# Mutating a minibinder against Sulfolobaceae endonuclease III

The surface that this 90-residue minibinder covered on endonuclease III from Sulfolobaceae consisted of an exposed β-strand edge and the helices on either side of it.

Target sequence: MTSYVLLIECKTDVIVRTKCREFFIRKGFYAYVGSCGRSCSKRISRHLNRSKNKYHWHIDYLTTVCEPIAVFVMKCVKEKELASLLSENNAYVEKFGSSDDRNVKSHLFIVSDLQKLCSTICDKSRE

Starting binder: MKPTKRLFEALKKVVDSFMKENGEDPESFELEPVKKFDRHGFLLRAFNEDDEWIYIILRPRKGKDDEFNRELVRELVEDFIESFVRSRRQ

Predicted structure:
């Protein structure tokens, strides 16, 4: 039960085309919420790789054109809880990575204030 | 390109200053240069009872601009440390 926040910088406006959708991503910072599944090392390594043999998630497409700059790893936090928390405090890219999460409209959030992102994440740990 | 000794020492000074100013145990944070996930960067570990928080700051991908944004890294480290210390005092 380990979740993460992947901080991504898009230095230009980009278009992310998946099989079913087209996302217009403006220049800026973004936070993607995910979970490690069986291996944090494998999951995070996949997101940080430039080349992928097969695309499984929307984030696979985004990390090809934008740069991951940091990963915040949290134990004992469920992915959907973390996504709900960020959705309360941040604008988001609608329908990005949320097809199986009906409580939120996105797992990709627009970050306008890095301090606020850090405080939101740290406050979730509560203690 | 690997993290420079100068940047690491600057970041360590930031971490140490924050810990001293906030009366925190220096062992609550560990900053080290790392090579993880086919990238070079810095690993900042923060300890909260039985849990370990990991914050990995990554260099740009190979074949991108060589410039490593030192100011962004400093800001991220400062913001995280400040937020973590504040959350522990609640």
């Amino acid at each position: 039960m380990t979740s993460y926040v992947l901080l991504i910088e898009c230095k230009t406006d980009v278009i992310v085309r998946t099989k079913c959708r087209e996302f217009f991503i403006r220049k800026g910072f973004y936070a993607y919420v995910g979970s490690c599944g069986r291996s944090c090392s494998k999951r995070i390594s996949r997101h940080l790789n430039r080349s992928k043999n097969k695309y499984h998630w929307h984030i696979d497409y985004l990390t090809t054109v934008c740069e991951p700059i940091a990963v915040f790893v949290m134990k004992c936090v469920k992915e959907k809880e973390l996504a709900s928390l960020l959705s309360e405090n941040n604008a988001y890219v609608e329908k990005f990575g949320s097809s199986d999460d009906r409580n939120v409209k996105s797992h990709l959030f627009i970050v306008s204030d890095l301090q606020k992102l850090c405080s939101t994440i740290c406050d979730k740990s509560r203690e | 390109m690997k993290p420079t000794k100068r940047l690491f020492e600057a970041l360590k000074k930031v971490v140490d200053s924050f810990m001293k100013e906030n009366g925190e145990d220096p062992e609550s944070f560990e900053l080290e240069p790392v090579k993880k996930f086919d990238r070079h960067g810095f690993l900042l570990r923060a300890f909260n009872e039985d849990d370990e928080w990991i914050y990995i700051i990554l260099r740009p991908r190979k074949g991108k601009d060589d410039e490593f944004n030192r100011e962004l890294v400093r800001e991220l480290v400062e913001d995280f440390i400040e937020s973590f210390v504040r959350s522990r005092r609640q």

The binder's third strand paired with target I69, V71 and V73. Its second helix lay along the target helix carrying L114, C118 and C122, while binder F37 and R39 reached the helix around target L48. All structures and effects on binding here came from computation, not from experiments. Each design was compared with its parent, the best design up to that point.

## 1. D79V and S83I

In the binder's second helix, D79 touched target Q115 and C118, while S83 touched C118, S119 and C122 and hydrogen-bonded to the S119 backbone. The variant's predicted grip loosened sharply, and it could not be placed reliably. Two β-branched residues may have suited this helix poorly, but their effects were not separated.

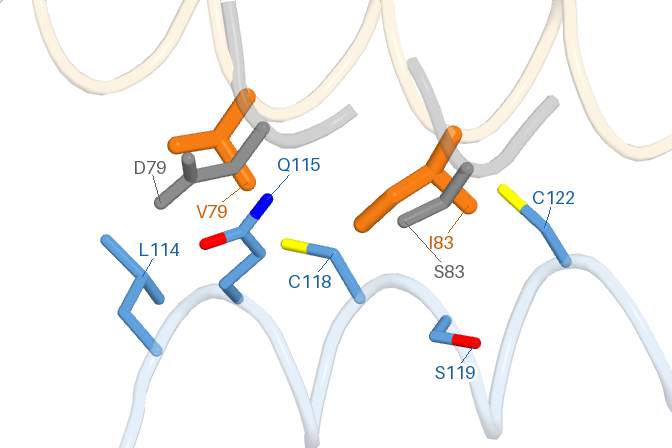
D79V and S83I near target Q115, C118, S119 and C122, with old side chains gray, new ones orange and target residues blue. Only one of the repeated predictions is pictured each time, with dashes for its possible hydrogen bonds; only those that persist from model to model count as bonds in the text.

## 2. I54Q

Binder I54, in the third strand, paired with target V73 through its backbone. For the I54Q variant, predicted affinity declined, and the binding mode became uncertain. Glutamine offers the same backbone groups, so a large hydrophobic side chain probably helped support the strand.

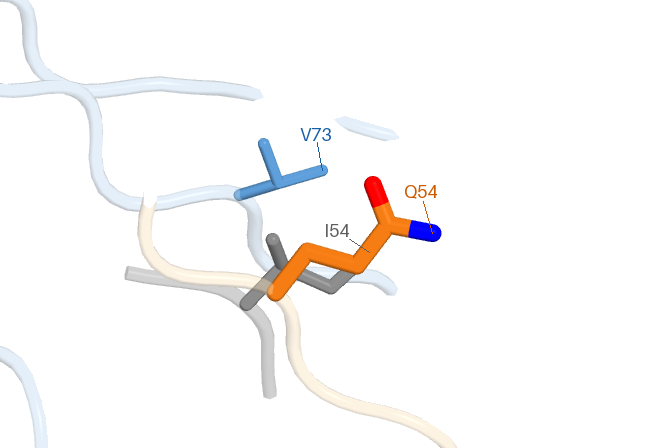
I54Q beside target V73.

## 3. D79L

This mutation replaced only the binder aspartate lying against target Q115 and C118. The computed effect was favorable for binding, and D79L was carried forward. L79 touched target L114 and Q115, and binder S83 gained a hydrogen bond to S119, although binder R39 lost one to the P68 backbone. Leucine plausibly suited this partly nonpolar patch better than a carboxylate, which is costly to strip of water.

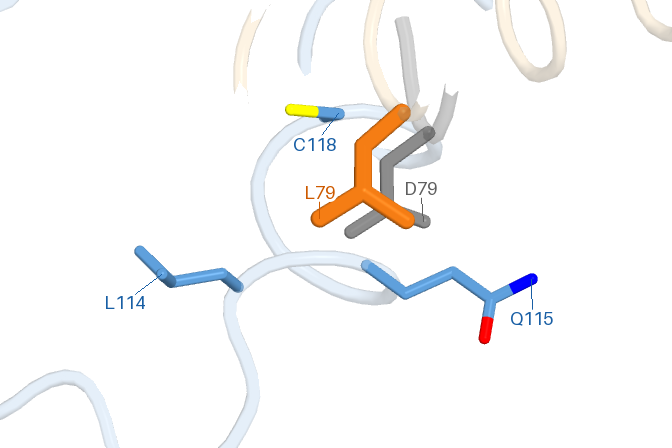
D79L with target L114, Q115 and C118.

## 4. S83G

In the new parent, binder S83 rested against target C118 and C122 and hydrogen-bonded to S119. With glycine, the modelled grip became far looser, and no dependable pose emerged. Removing the side chain probably sacrificed those interactions while making the helix more flexible.

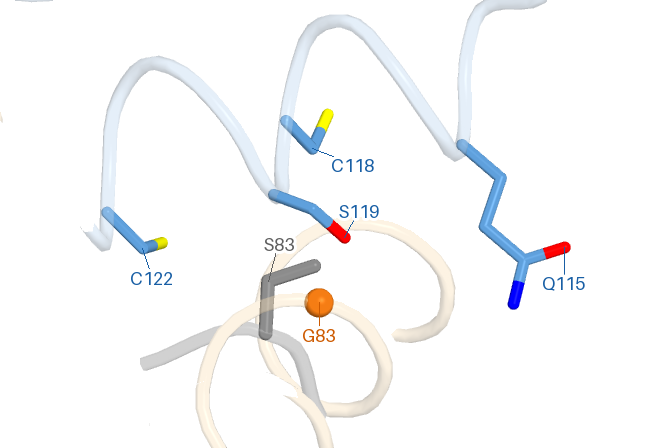
S83G facing target C118, S119 and C122.

## 5. R88E

Binder R88, near the end of the second helix, lay against target R126 despite their shared positive charge. Predicted affinity fell steeply for R88E, leaving no trustworthy complex to inspect. Opposite charges might have attracted, so the result suggested that arginine's reach or packing mattered more than the repulsion.

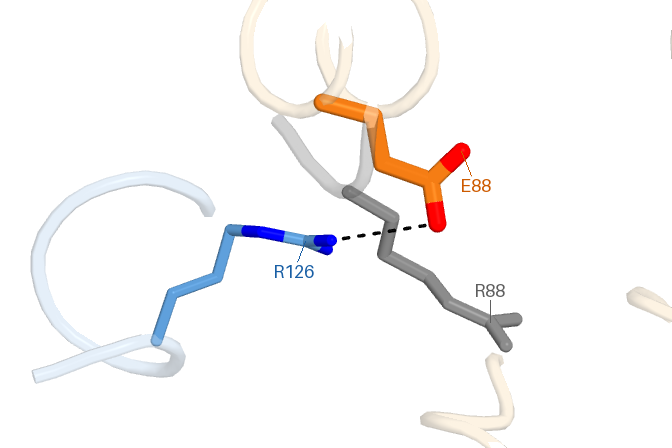
R88E next to target R126.

## 6. F80H

Binder F80 extended from the second helix to target F72 and C122. Histidine was computed to be strongly unfavorable for binding, and the variant's position was unresolved. Its smaller, more polar ring was probably a poor match for this hydrophobic surface.

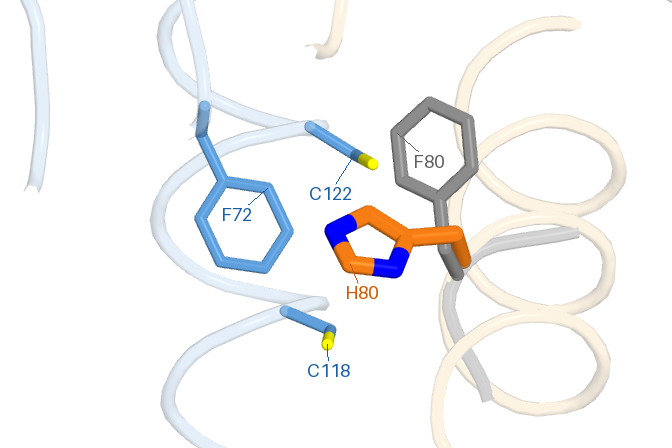
F80H laid onto the parent's pose, with target F72, C118 and C122.

## 7. S87K

Farther along that helix, binder S87 touched target C122 and hydrogen-bonded through its backbone to R126. The predicted grip of S87K weakened greatly, with no reliable docking. A long, charged lysine may have been hard to accommodate where the helices met.

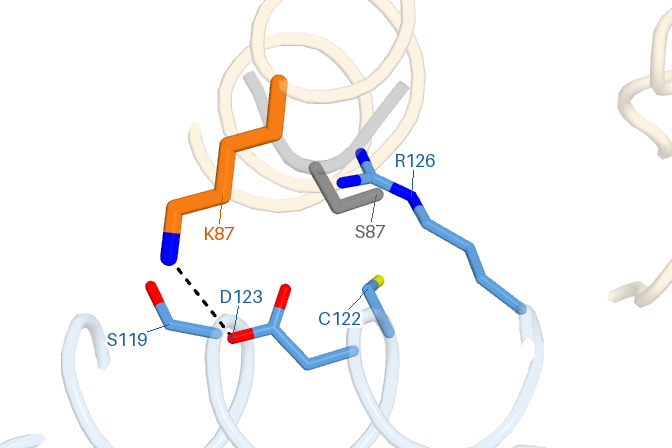
S87K among target S119, C122, D123 and R126.

## 8. R88V

Here valine replaced the binder arginine that leaned on target R126. For this variant, modelled affinity declined. V88 only grazed R126, and binder F84 lost its contact with target C122. Both replacements of R88 removed the like-charge pairing without benefit, again suggesting that the long side chain was useful.

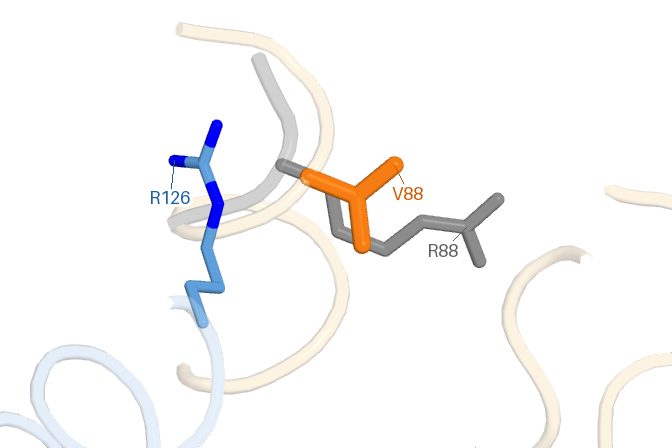
R88V beside target R126.

## 9. F80Y and S83D

Binder F80 contacted target F72 and C122, and binder S83 sat against C118 and C122 while hydrogen-bonding to S119. The pair's predicted effect was highly unfavorable, and no credible pose was found. Burying either an extra hydroxyl or a carboxylate could have been costly, but neither mutation was tested alone.

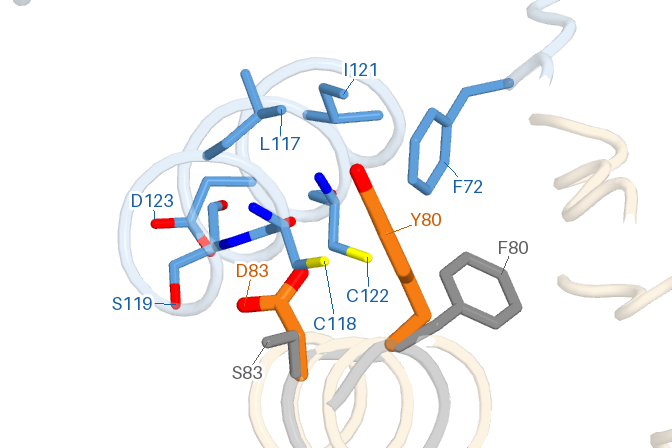
F80Y and S83D laid onto the parent's pose, near target F72, C118, S119 and C122.

## 10. R59A

Binder R59, in the loop after the third strand, had no persistent contact with the target. The computed grip tightened, and R59A joined the parent. Alanine made no steady contact either, but binder I54 gained packing against target V73, and binder L58 against P68 and I69. The benefit was probably indirect, with a smaller residue letting the strand settle.

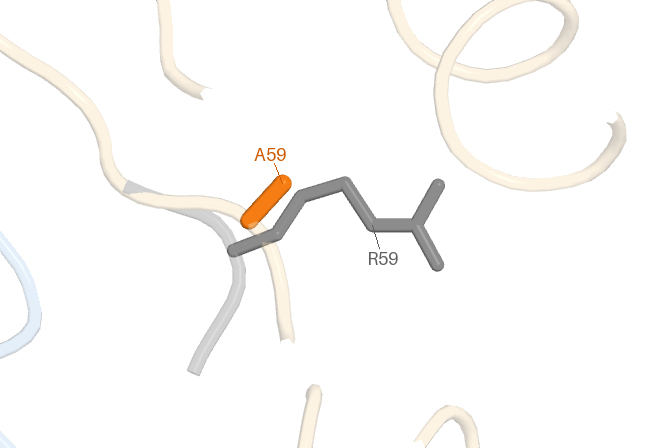
R59A, with no target residue close enough to draw.

## 11. E9D and W53L

Binder E9, in the first helix, made no lasting target contact. Binder W53, in the third strand, touched target V73, M74, I121 and S125 and hydrogen-bonded to S125. Predicted affinity improved, and both mutations were kept.

D9 still lacked steady contact, and L53 merely brushed target V73, M74 and K75. However, binder Y55 took over the backbone pairing and packing with V73 from I54, which now reached target S125. Binder R39 lost its salt bridge to target E67. Removing the bulky tryptophan may have let the strand shift register, though neither mutation could be credited alone.

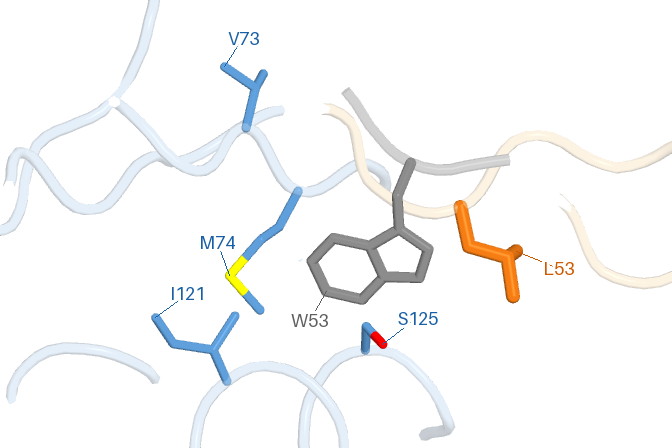
W53L with target V73, M74, I121 and S125.

## 12. G63S

Binder G63 sat in a loop without a consistent target partner. Serine was predicted to favor binding, so this design became the parent. S63 had no regular partner either, but binder F37, I57 and P60 gained contacts with target C40, V71 and L48, respectively, while I57 left target I44. Serine may have restricted the loop and so helped position its neighbors.

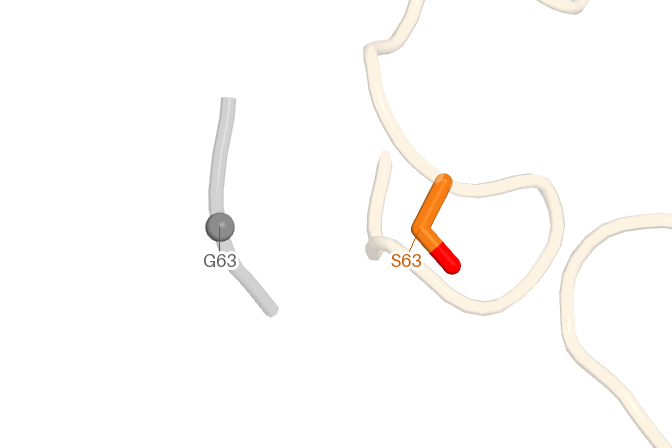
G63S with the old binder laid onto the new pose and no target residue near enough to draw.

## 13. F84Q and S87A

Binder F84 and S87, both in the second helix, touched target C122, and S87 also met D123. The modelled grip loosened drastically, and the binder's placement was uncertain. Losing the aromatic ring, the serine hydroxyl or both could have been responsible.

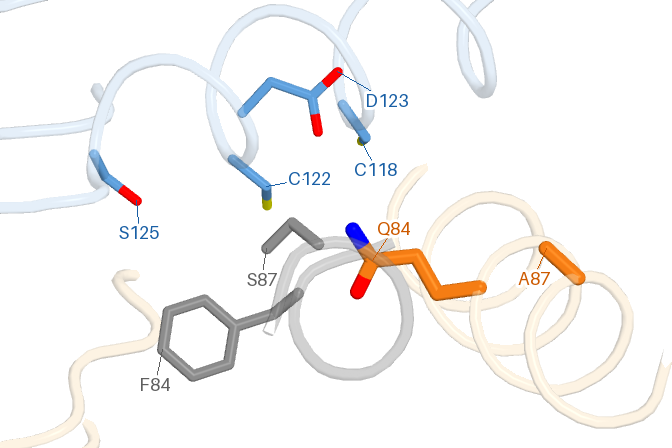
F84Q and S87A laid onto the parent's pose, with target C118, C122, D123 and S125.

## 14. I54V and Y55E

Binder I54 now nestled against target M74, C122 and S125, while Y55 both touched and paired with target V73. For the double variant, computed affinity declined. V54 only skimmed V73 and S125, and E55 kept the backbone pairing without the packing. The contacts gained in design 12 disappeared. Lost nonpolar packing apparently outweighed a new salt bridge from binder E27 to target R126.

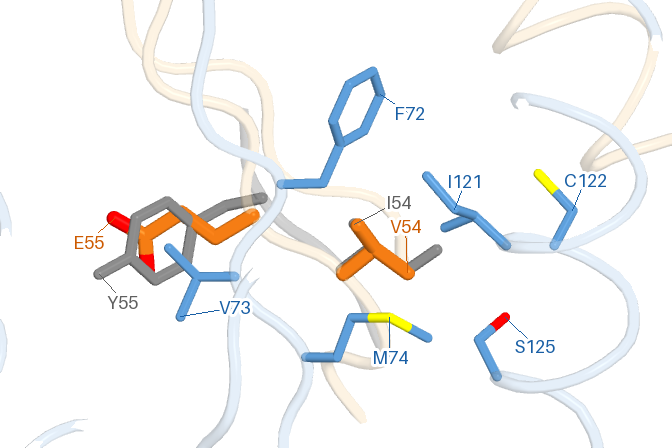
I54V and Y55E near target V73, M74, C122 and S125.

## 15. E52L

Binder E52, in the third strand, formed a salt bridge with target K75. The predicted effect of leucine was unfavorable. L52 still touched K75, but the salt bridge was gone, as were the contacts gained in design 12. Charge pairing seemed more useful here than nonpolar contact.

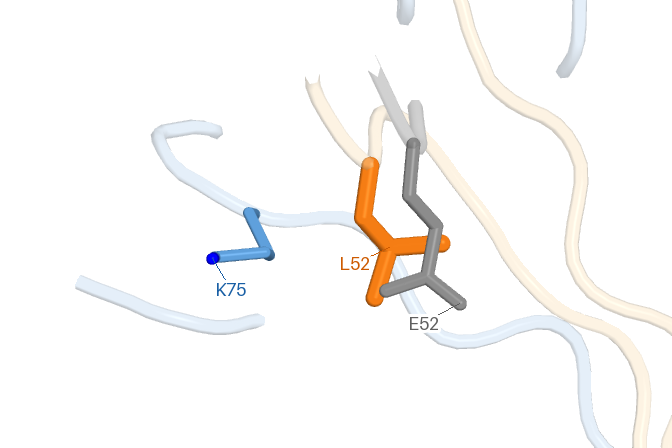
E52L beside target K75.

## 16. R39E

From the second strand, binder R39 lay against target L48 and hydrogen-bonded to its backbone. The variant's predicted grip loosened. E39 hardly reached L48, and binder F37 lost target C40 and L48. Glutamate cannot donate arginine's hydrogen bond, which probably unsettled this flank despite new contacts elsewhere.

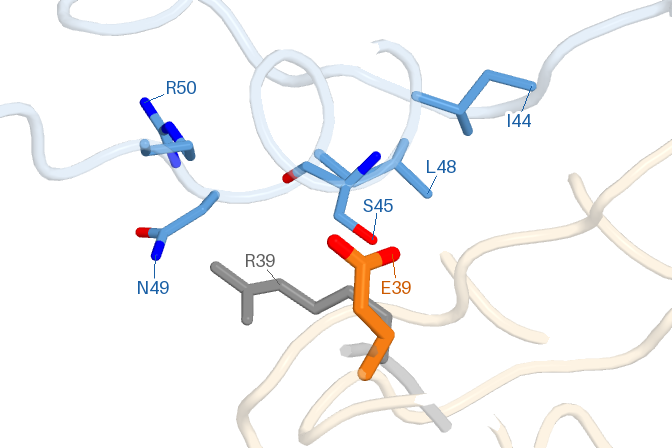
R39E near target I44, S45, L48, N49 and R50.

## 17. I54V

This time binder I54, which contacted target M74, C122 and S125, was shortened on its own. Modelled affinity declined. V54 retained only S125, and binder I57 lost its packing against target V71, although the salt bridge from binder R39 to target E67 returned. One carbon smaller, valine probably could not fill the same space.

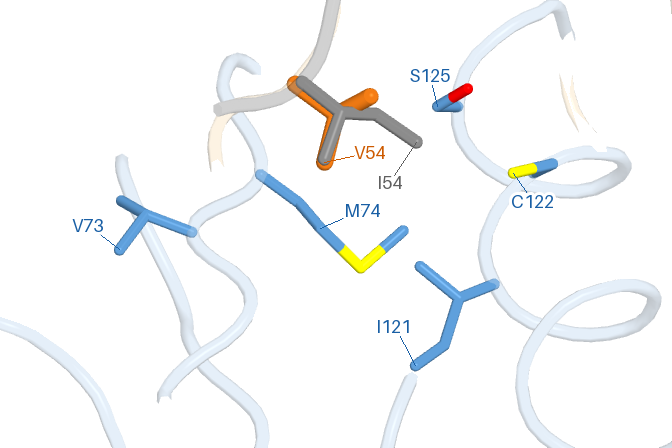
I54V with target V73, M74, I121, C122 and S125.

## What this target wants from a binder

The best design overall was design 12, carrying E9D, W53L, R59A, G63S and D79L. It was predicted to bind far better than the start, with a confidently modelled interface.

Final binder: MKPTKRLFDALKKVVDSFMKENGEDPESFELEPVKKFDRHGFLLRAFNEDDELIYIILAPRKSKDDEFNRELVRELVELFIESFVRSRRQ

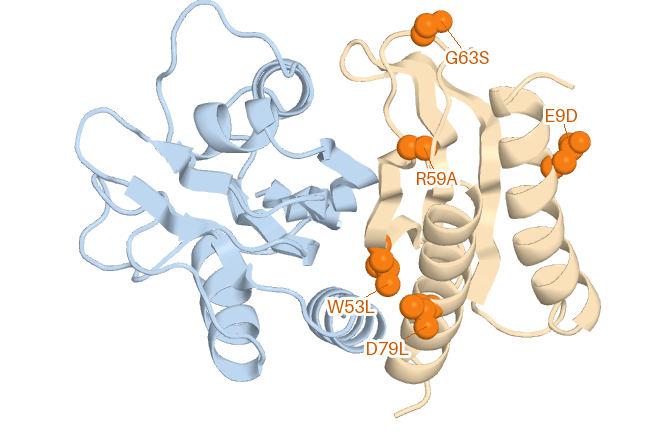
The final complex, with the target pale blue, the binder pale orange and side chains that differ from the start as orange spheres.

The predictions favored a strand paired along the target's edge, with binder Y55, I57 and A59 bonding to the backbones of V73, V71 and I69. They preferred isoleucine at binder position 54, an acid at 52 for target K75, and arginine at 39 for target L48, beside the patch covered by binder F37. Alanine at 59 and serine at 63 also helped, apparently indirectly.

On the binder's second helix, the predictions favored leucine at 79 against target L114, phenylalanine at 80 against F72 and C122, small serines at 83 and 87, and a long arginine at 88. Binder F84 also covered C122, though it was never changed alone. The changes to avoid, by these predictions, were adding polarity at 80, placing glycine at 83 or lysine at 87, shortening I54, and reversing the charge at 39 or 88.